# A nanobody against an AraC family regulator from *Clostridium*

## The site and the starting interface

The target was an AraC family transcriptional regulator from an unclassified *Clostridium*, possibly only one domain of the full protein. Proteins of this family typically bind DNA through helix-turn-helix motifs. The binder was a nanobody, which contacts its target mainly through three loops, CDR1, CDR2 and CDR3. Structures and outcomes alike were computed; no binding was measured.

Target sequence: MFLLNQGDNIVYKACEDVLKHIDEDITLTSIANKLNISKNYLCSIFKQQTGENFLEYATRAKMERAKILLKKYDYKVY

Starting nanobody sequence: EVQLLESGGGLVQPGGSLRLSCAASGRNIIFLDMAWFRQAPGKERELVSEIILISMINYADSVKGRFTISRDNSKNTLYLQMNSLKPEDTAVYYCNAKHHAGGGVYDYWGQGTLVTVSS

Residues are numbered sequentially along each chain, not by an antibody scheme. The target site was largely helical. It combined hydrophobic or aromatic residues (Val11, Tyr12, Leu19, Tyr57, Ala61, Ile68) with charged ones (Glu16, Glu52, Arg60, Glu64).

In the starting model, the binder's CDR1 placed Phe31 on target Val11, Gln49 and Thr50, and Asp33 in a salt bridge with target Arg60. CDR2 supplied most of the hydrophobic contact through Ile52, Leu53, Ile54 and Met56, while its Glu50 lay near target Glu64, a like charge. In CDR3, His100 packed against target Glu52 and Arg60 and hydrogen-bonded to Arg60.

## CDR2 and CDR1 around Tyr57 and Val11

The mutant L53T, S55D changed two CDR2 residues of the starting design, the parent here. Leu53 packed on target Leu19, Tyr57, Arg60, Ala61 and Glu64, and its backbone hydrogen-bonded to Tyr57; Ser55 only grazed Tyr12, Glu16 and Leu19. The mutant was expected to be a weaker binder, so the parent was kept. Thr53 packed only on Tyr57 and Ala61, though it gained a hydrogen bond to Arg60, and Asp55 made slight contact with Leu19. The smaller, more polar threonine probably covered less of the hydrophobic surface, but the two mutations were not separated.

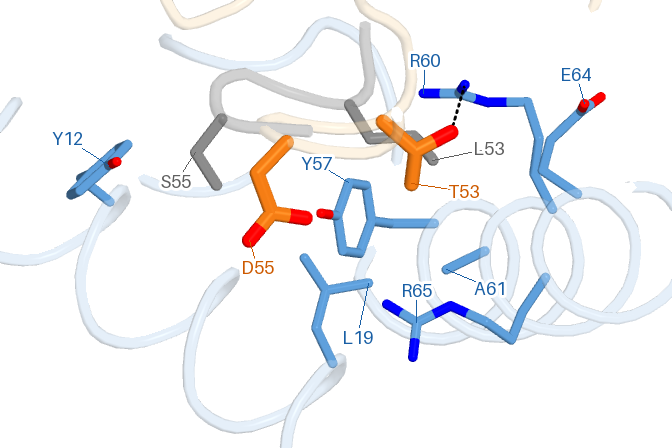
Close-up of L53T and S55D, with the old side chains gray, the new ones orange, and target residues including Leu19, Tyr57, Arg60 and Ala61 blue. The close-ups each come from a single predicted structure, whose polar contacts are dashed; a bond that most other predictions lack is treated as absent in the text.

The next mutant, F31W, L53I, paired a CDR1 mutation with one in CDR2. Phe31 packed on target Val11, Gln49 and Thr50, and Leu53 held the contacts described above. Predicted binding was improved, and this mutant became the parent. Trp31 kept its predecessor's contacts and added target Asn9 and Tyr12. Ile53 preserved the side-chain packing but lost the backbone hydrogen bond to Tyr57, while Met56 gained contact with Ile68. The larger aromatic surface of tryptophan may have helped, although Ile53 could also have contributed.

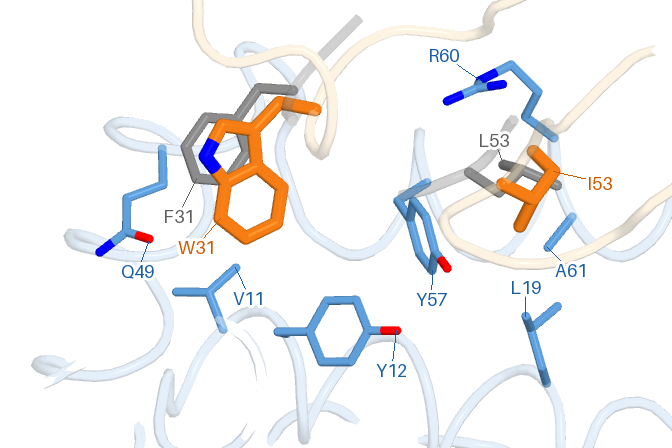
Close-up of F31W and L53I beside target Val11, Tyr12, Gln49, Tyr57 and Arg60.

## The Met56 edge and the CDR3 glycines

M56P, G102N altered CDR2 and CDR3. Met56 packed on target Glu64 and Ile68, whereas Gly102 lightly touched Gly51. Predicted affinity fell sharply, and the parent stayed in place. The model gave no reliable placement for this mutant, so its new contacts could not be read. Proline's rigid ring may have disturbed the loop, but the asparagine was not ruled out as a cause.

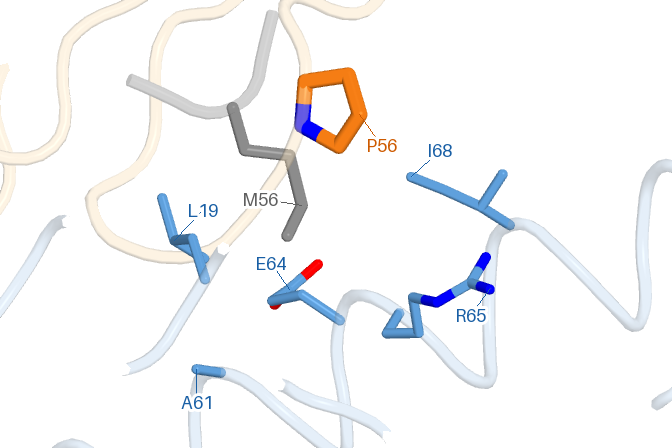
M56P laid onto the parent's pose, near target Leu19, Ala61, Glu64 and Ile68.

The mutant I30T, I54F, S55D, G103Y touched all three loops. Ile54 packed on target Tyr12 and Cys15; Ile30, Ser55 and Gly103 made only slight contact, with Gln6, Leu19 and Glu56 respectively. This combination was expected to be a much weaker binder and was not carried forward. Again there was no trustworthy pose. The bulkier Phe54 may have fitted poorly beside Tyr12 and Cys15, but with four mutations together the cause remained open.

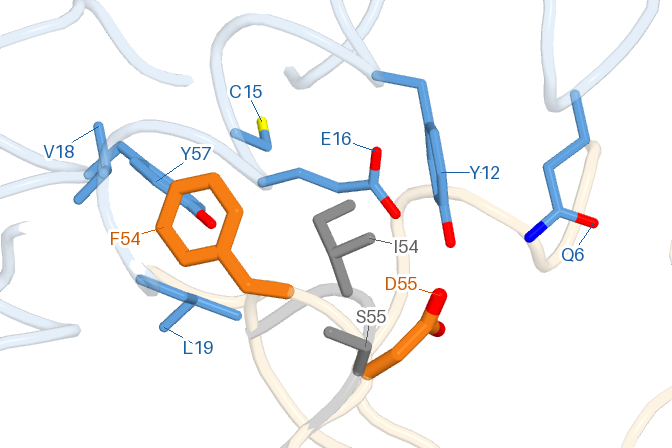
I54F and S55D laid onto the parent's pose, near target Tyr12, Cys15, Glu16 and Leu19.

## CDR1 and CDR2 beside Tyr12

In W31F, I53L, S55D, H99R, the first two mutations restored starting residues. Trp31 packed on target Asn9, Val11, Tyr12, Gln49 and Thr50; Ile53 packed on Leu19, Tyr57, Arg60, Ala61 and Glu64. Ser55 grazed Leu19, and His99 grazed Thr50 and Gly51. Predicted binding was essentially unchanged, and the parent was retained. Phe31 now packed on Asp8, Val11 and Gln49. Leu53 regained its backbone hydrogen bond to Tyr57 but lost Leu19, Asp55 sat near the like-charged Glu16, and Arg99 had no steady contact. Gains and losses may have offset one another.

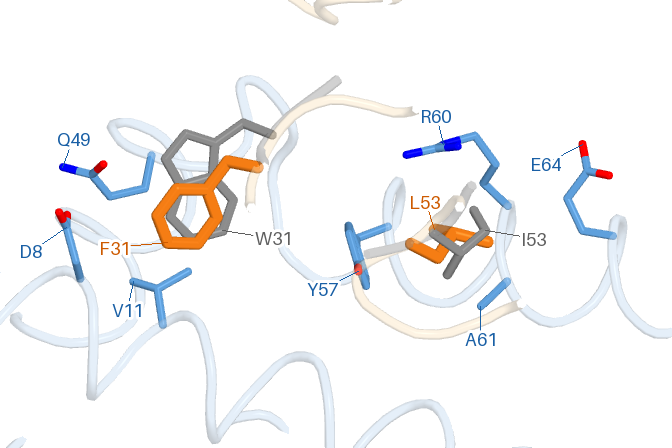
Close-up of W31F and I53L beside target Asp8, Val11, Gln49, Tyr57 and Arg60.

I30Q, I54V changed one residue in each of CDR1 and CDR2. Ile30 barely reached target Gln6, while Ile54 packed on Tyr12 and Cys15. The mutant was expected to bind more weakly, leaving the parent unchanged. Gln30 only brushed Tyr12, and Val54 kept both of isoleucine's contacts. Ile53 gained a backbone hydrogen bond to Tyr57, but framework Asn73 lost its hydrogen bond to Gln6. The polar glutamine and the smaller valine may both have weakened hydrophobic packing.

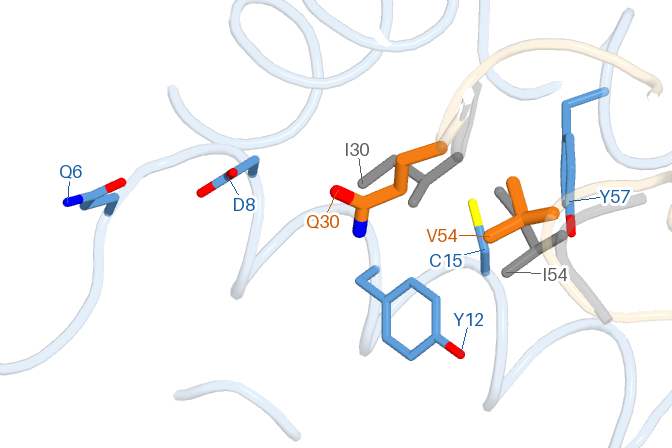
Close-up of I30Q and I54V beside target Gln6, Tyr12, Cys15 and Tyr57.

The mutant I30L, S55V, H100Y, A101G again spanned the three loops. Ile30 and Ser55 made slight contacts with target Gln6 and Leu19; His100 packed on Glu52 and Arg60, and Ala101 on Gly51. Predicted affinity rose, and this mutant became the new parent. Leu30 packed on Gln6 and Tyr12, and Val55 on Tyr12, Cys15, Glu16 and Leu19. Tyr100 kept both of histidine's packing partners, while Gly101 touched Gly51 only lightly. Added hydrophobic contact at positions 30 and 55 was a plausible reason, though no single mutation could be credited.

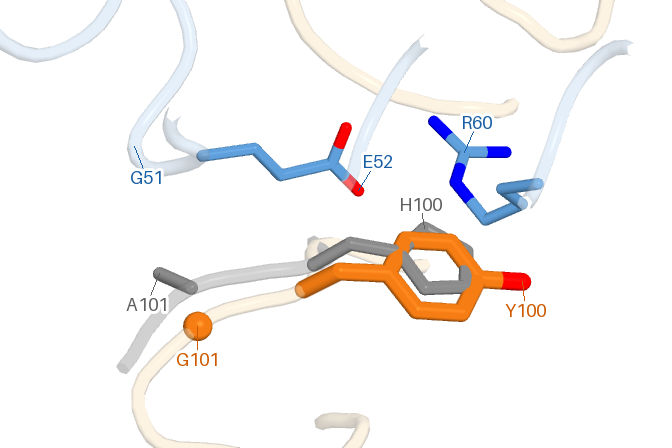
Close-up of H100Y and A101G beside target Gly51, Glu52 and Arg60.

L30V, V55T acted on two of those same positions. Leu30 packed on target Gln6 and Tyr12, and Val55 on Tyr12, Cys15, Glu16 and Leu19. Together the changes were expected to hurt, and the parent stood. Val30 and Thr55 each packed only on Tyr12, although Met56 gained contact with Glu64. Valine's shorter side chain and threonine's polarity probably reduced the hydrophobic contact.

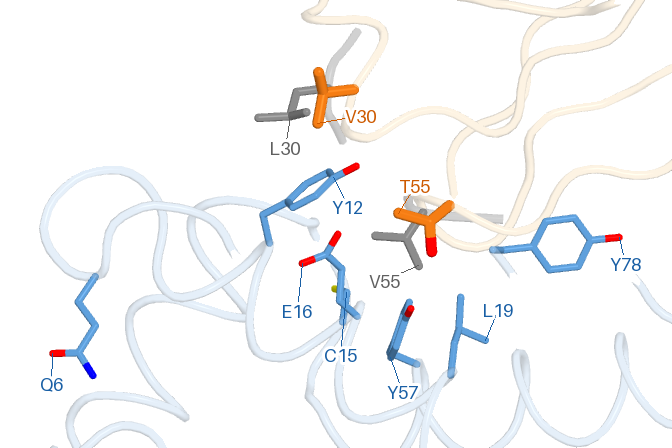
Close-up of L30V and V55T beside target Gln6, Tyr12, Cys15, Glu16 and Leu19.

## Tyr57, Arg60 and the loop bases

I53Y, Y100M exchanged an aliphatic residue for an aromatic one in CDR2 and did the reverse in CDR3. Ile53 packed on target Tyr57, Arg60, Ala61 and Glu64, with a backbone hydrogen bond to Tyr57; Tyr100 packed on Glu52 and Arg60. Predicted binding was reduced, so the parent was kept. Tyr53 reproduced all of isoleucine's contacts, but Met100 packed on Glu52 and Tyr57 instead of Arg60. The salt bridge between the binder's Asp33 and Arg60 also disappeared, a likely contributor that could not be assigned to either mutation.

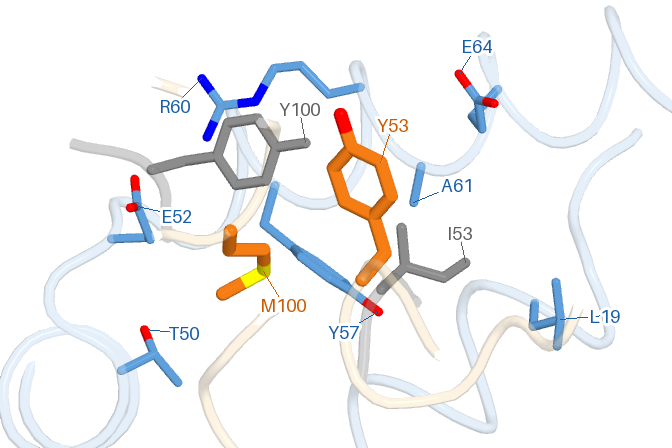
Close-up of I53Y and Y100M beside target Glu52, Tyr57, Arg60, Ala61 and Glu64.

In D33P, N58M, the CDR1 residue Asp33 formed the salt bridge with target Arg60, and CDR2 Asn58 only skimmed Ile68. A much weaker binder was expected, and the parent remained. No dependable pose emerged, so there were no new contacts to interpret. Proline carries no charge to pair with Arg60, which may explain part of the loss; the effect of Met58 was not isolated.

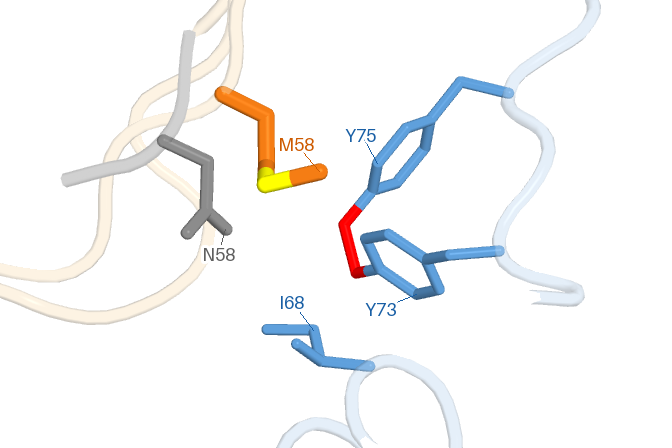
Close-up of N58M beside target Ile68, Tyr73 and Tyr75.

M34V, I52V made two conservative changes. Met34, in CDR1, had no steady target contact, and CDR2 Ile52 packed on target Glu64. The pair was expected to help, and the mutant became the parent. Val34 still made no steady contact, and Val52 still packed on Glu64. Met56 also packed on Glu64, while Asp33 and Glu50 now lay near that like-charged residue. These contacts did not clearly explain the improvement.

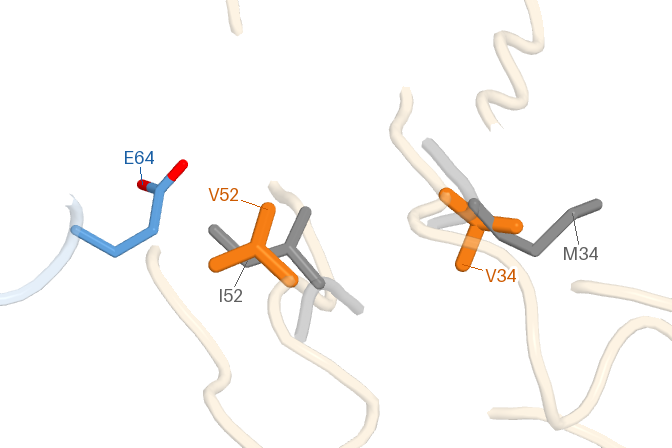
Close-up of M34V and I52V beside target Glu64.

## The Arg60 and Glu64 charges

D33N, N58R redistributed charge between CDR1 and CDR2. Asp33 formed a salt bridge with target Arg60 but lay close to Glu64; Asn58 made slight contact with Ile68. Predicted affinity fell, and the parent was retained. The pose shifted. Asn33 merely grazed Arg60, while Arg58 formed a salt bridge with Glu64, hydrogen-bonded to that residue's backbone and packed on Ile68, despite lying near the like-charged Lys67. The new salt bridge apparently did not make up for the one lost with Asp33.

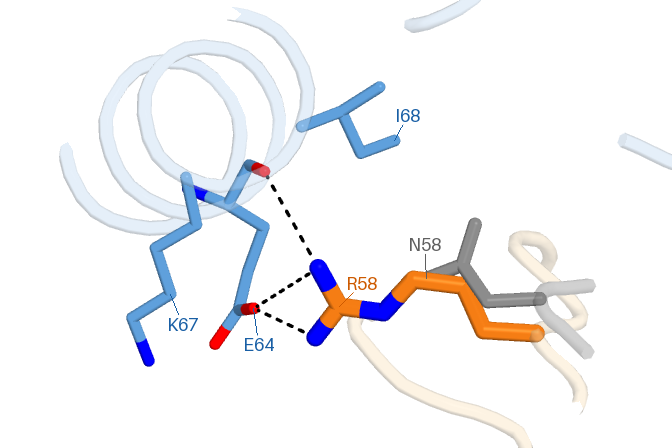
Close-up of N58R beside target Glu64, Lys67 and Ile68.

D33T, I53D removed the acidic group from position 33 and placed one at 53. Asp33 had the same charged contacts as before, and Ile53 packed on target Tyr57, Arg60, Ala61 and Glu64, with its backbone bonded to Tyr57. The mutant was expected to be a far weaker binder, and the parent did not change. Thr33 had no steady contact. Asp53 formed a salt bridge with Arg60 and kept the backbone hydrogen bond, but packed only on Tyr57 and Ala61. Moving the charge may have cost hydrophobic contact at position 53.

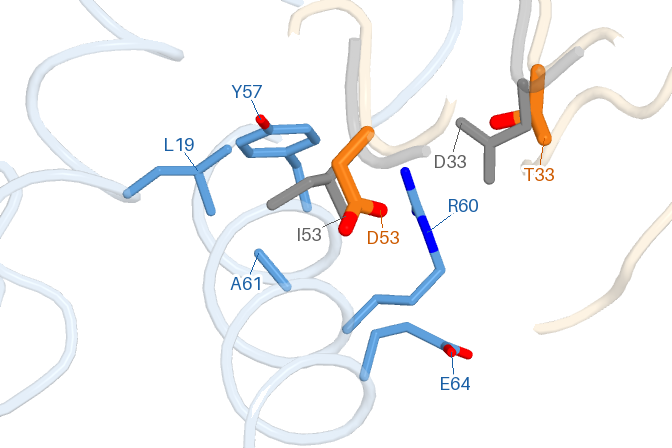
Close-up of D33T and I53D beside target Leu19, Tyr57, Arg60, Ala61 and Glu64.

## The Ile54 and Val55 surface, and Tyr100

I54M, V55M placed two methionines side by side in CDR2. Ile54 packed on target Tyr12, Cys15, Thr50 and Tyr57; Val55 packed on Tyr12, Cys15, Glu16 and Leu19. Predicted binding was greatly reduced, and the parent was kept. Met54 lost only Tyr12, and Met55 kept all of valine's partners. So large a loss was not explained by the contacts, though the longer, more flexible side chains may have fitted less well.

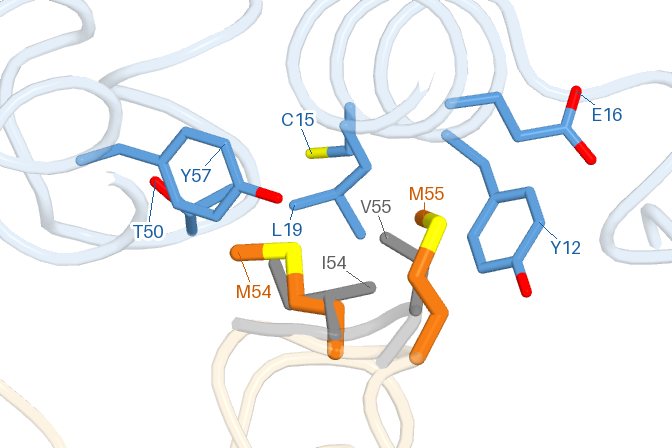
Close-up of I54M and V55M beside target Tyr12, Cys15, Glu16, Leu19 and Tyr57.

The mutant I53L, V55E, Y100H, G101A changed CDR2 and CDR3 together. Ile53, Val55 and Tyr100 held their established contacts, while Gly101 only touched target Gly51. Predicted affinity dropped markedly, and the parent remained. Leu53 and His100 kept their predecessors' contacts, and Ala101 packed on Gly51. Glu55, however, packed only on Leu19 and lay near the like-charged Glu16. Replacing a well-packed valine with an acidic residue was a plausible cause, although the other mutations could not be excluded.

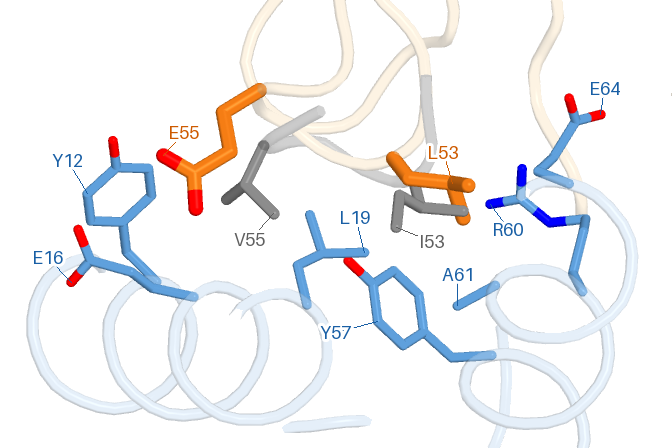
Close-up of I53L and V55E beside target Tyr12, Glu16, Leu19, Tyr57 and Arg60.

D33K, Y100H changed two residues near target Arg60. Asp33 formed its salt bridge there, and Tyr100 packed on both Glu52 and Arg60. The mutant was expected to be a much weaker binder, so the parent stood. Lys33 had no steady contact; His100 packed on and hydrogen-bonded to Arg60 but no longer packed on Glu52. Lysine shares arginine's positive charge, so the loss of attraction at position 33 probably contributed.

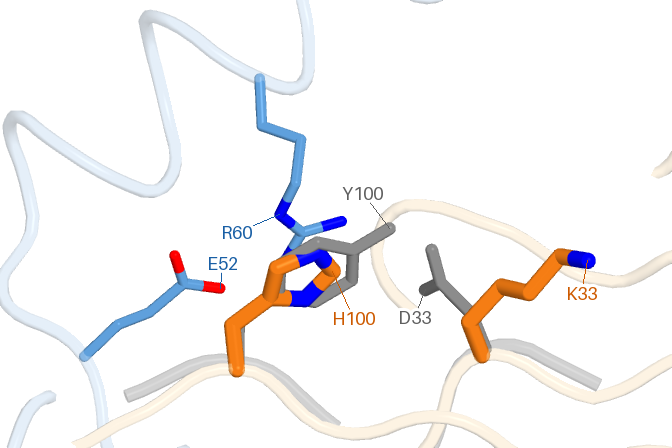
Close-up of D33K and Y100H beside target Glu52 and Arg60.

## The best design and what this target favors

The best design was the parent established by M34V, I52V. Relative to the start it carried I30L, F31W, M34V, I52V, L53I, S55V, H100Y and A101G, and it was expected to be a far stronger binder.

Best design sequence: EVQLLESGGGLVQPGGSLRLSCAASGRNILWLDVAWFRQAPGKERELVSEIVIIVMINYADSVKGRFTISRDNSKNTLYLQMNSLKPEDTAVYYCNAKHYGGGGVYDYWGQGTLVTVSS

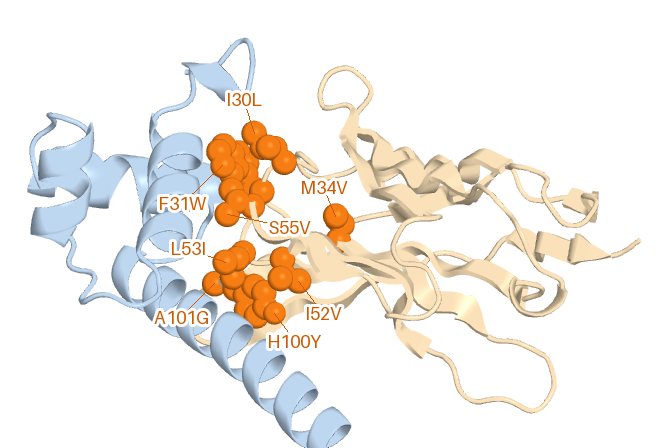
The whole final complex, with the target pale blue, the binder pale orange, and the side chains that differ from the start shown as orange spheres.

The predictions favored a broad hydrophobic surface from CDR1 and CDR2 around one well-placed acidic residue. At position 30, leucine packed on target Gln6 and Tyr12; the mutants with threonine, glutamine or valine there were all predicted to be worse. Tryptophan at position 31 reached from Asn9 to Thr50, but the mutant that restored phenylalanine was predicted to bind about equally well, so the preference was tentative.

Asp33 was the clearest charged position. Proline, asparagine, threonine and lysine each appeared in a weaker predicted binder, consistent with a need for a negative charge facing target Arg60, though every one came with a second mutation.

In CDR2, position 53 suited an aliphatic side chain against Tyr57, Arg60, Ala61 and Glu64. Isoleucine and leucine were not clearly distinguished, while threonine, tyrosine and aspartate came in weaker mutants. Isoleucine at 54 and valine at 55 provided compact hydrophobic contact near Tyr12 and Cys15. Acidic residues at 55 risked repulsion from Glu16, although one mutant with aspartate there was predicted to be neutral. Met56 contributed packing on Leu19 and Glu64, and proline there was best avoided.

In CDR3, tyrosine at position 100 packed on Glu52 and Arg60; its mutants to methionine and histidine were predicted to be weaker, but always alongside other changes. Valines at 34 and 52 were favored as a pair, for reasons the contacts left unclear.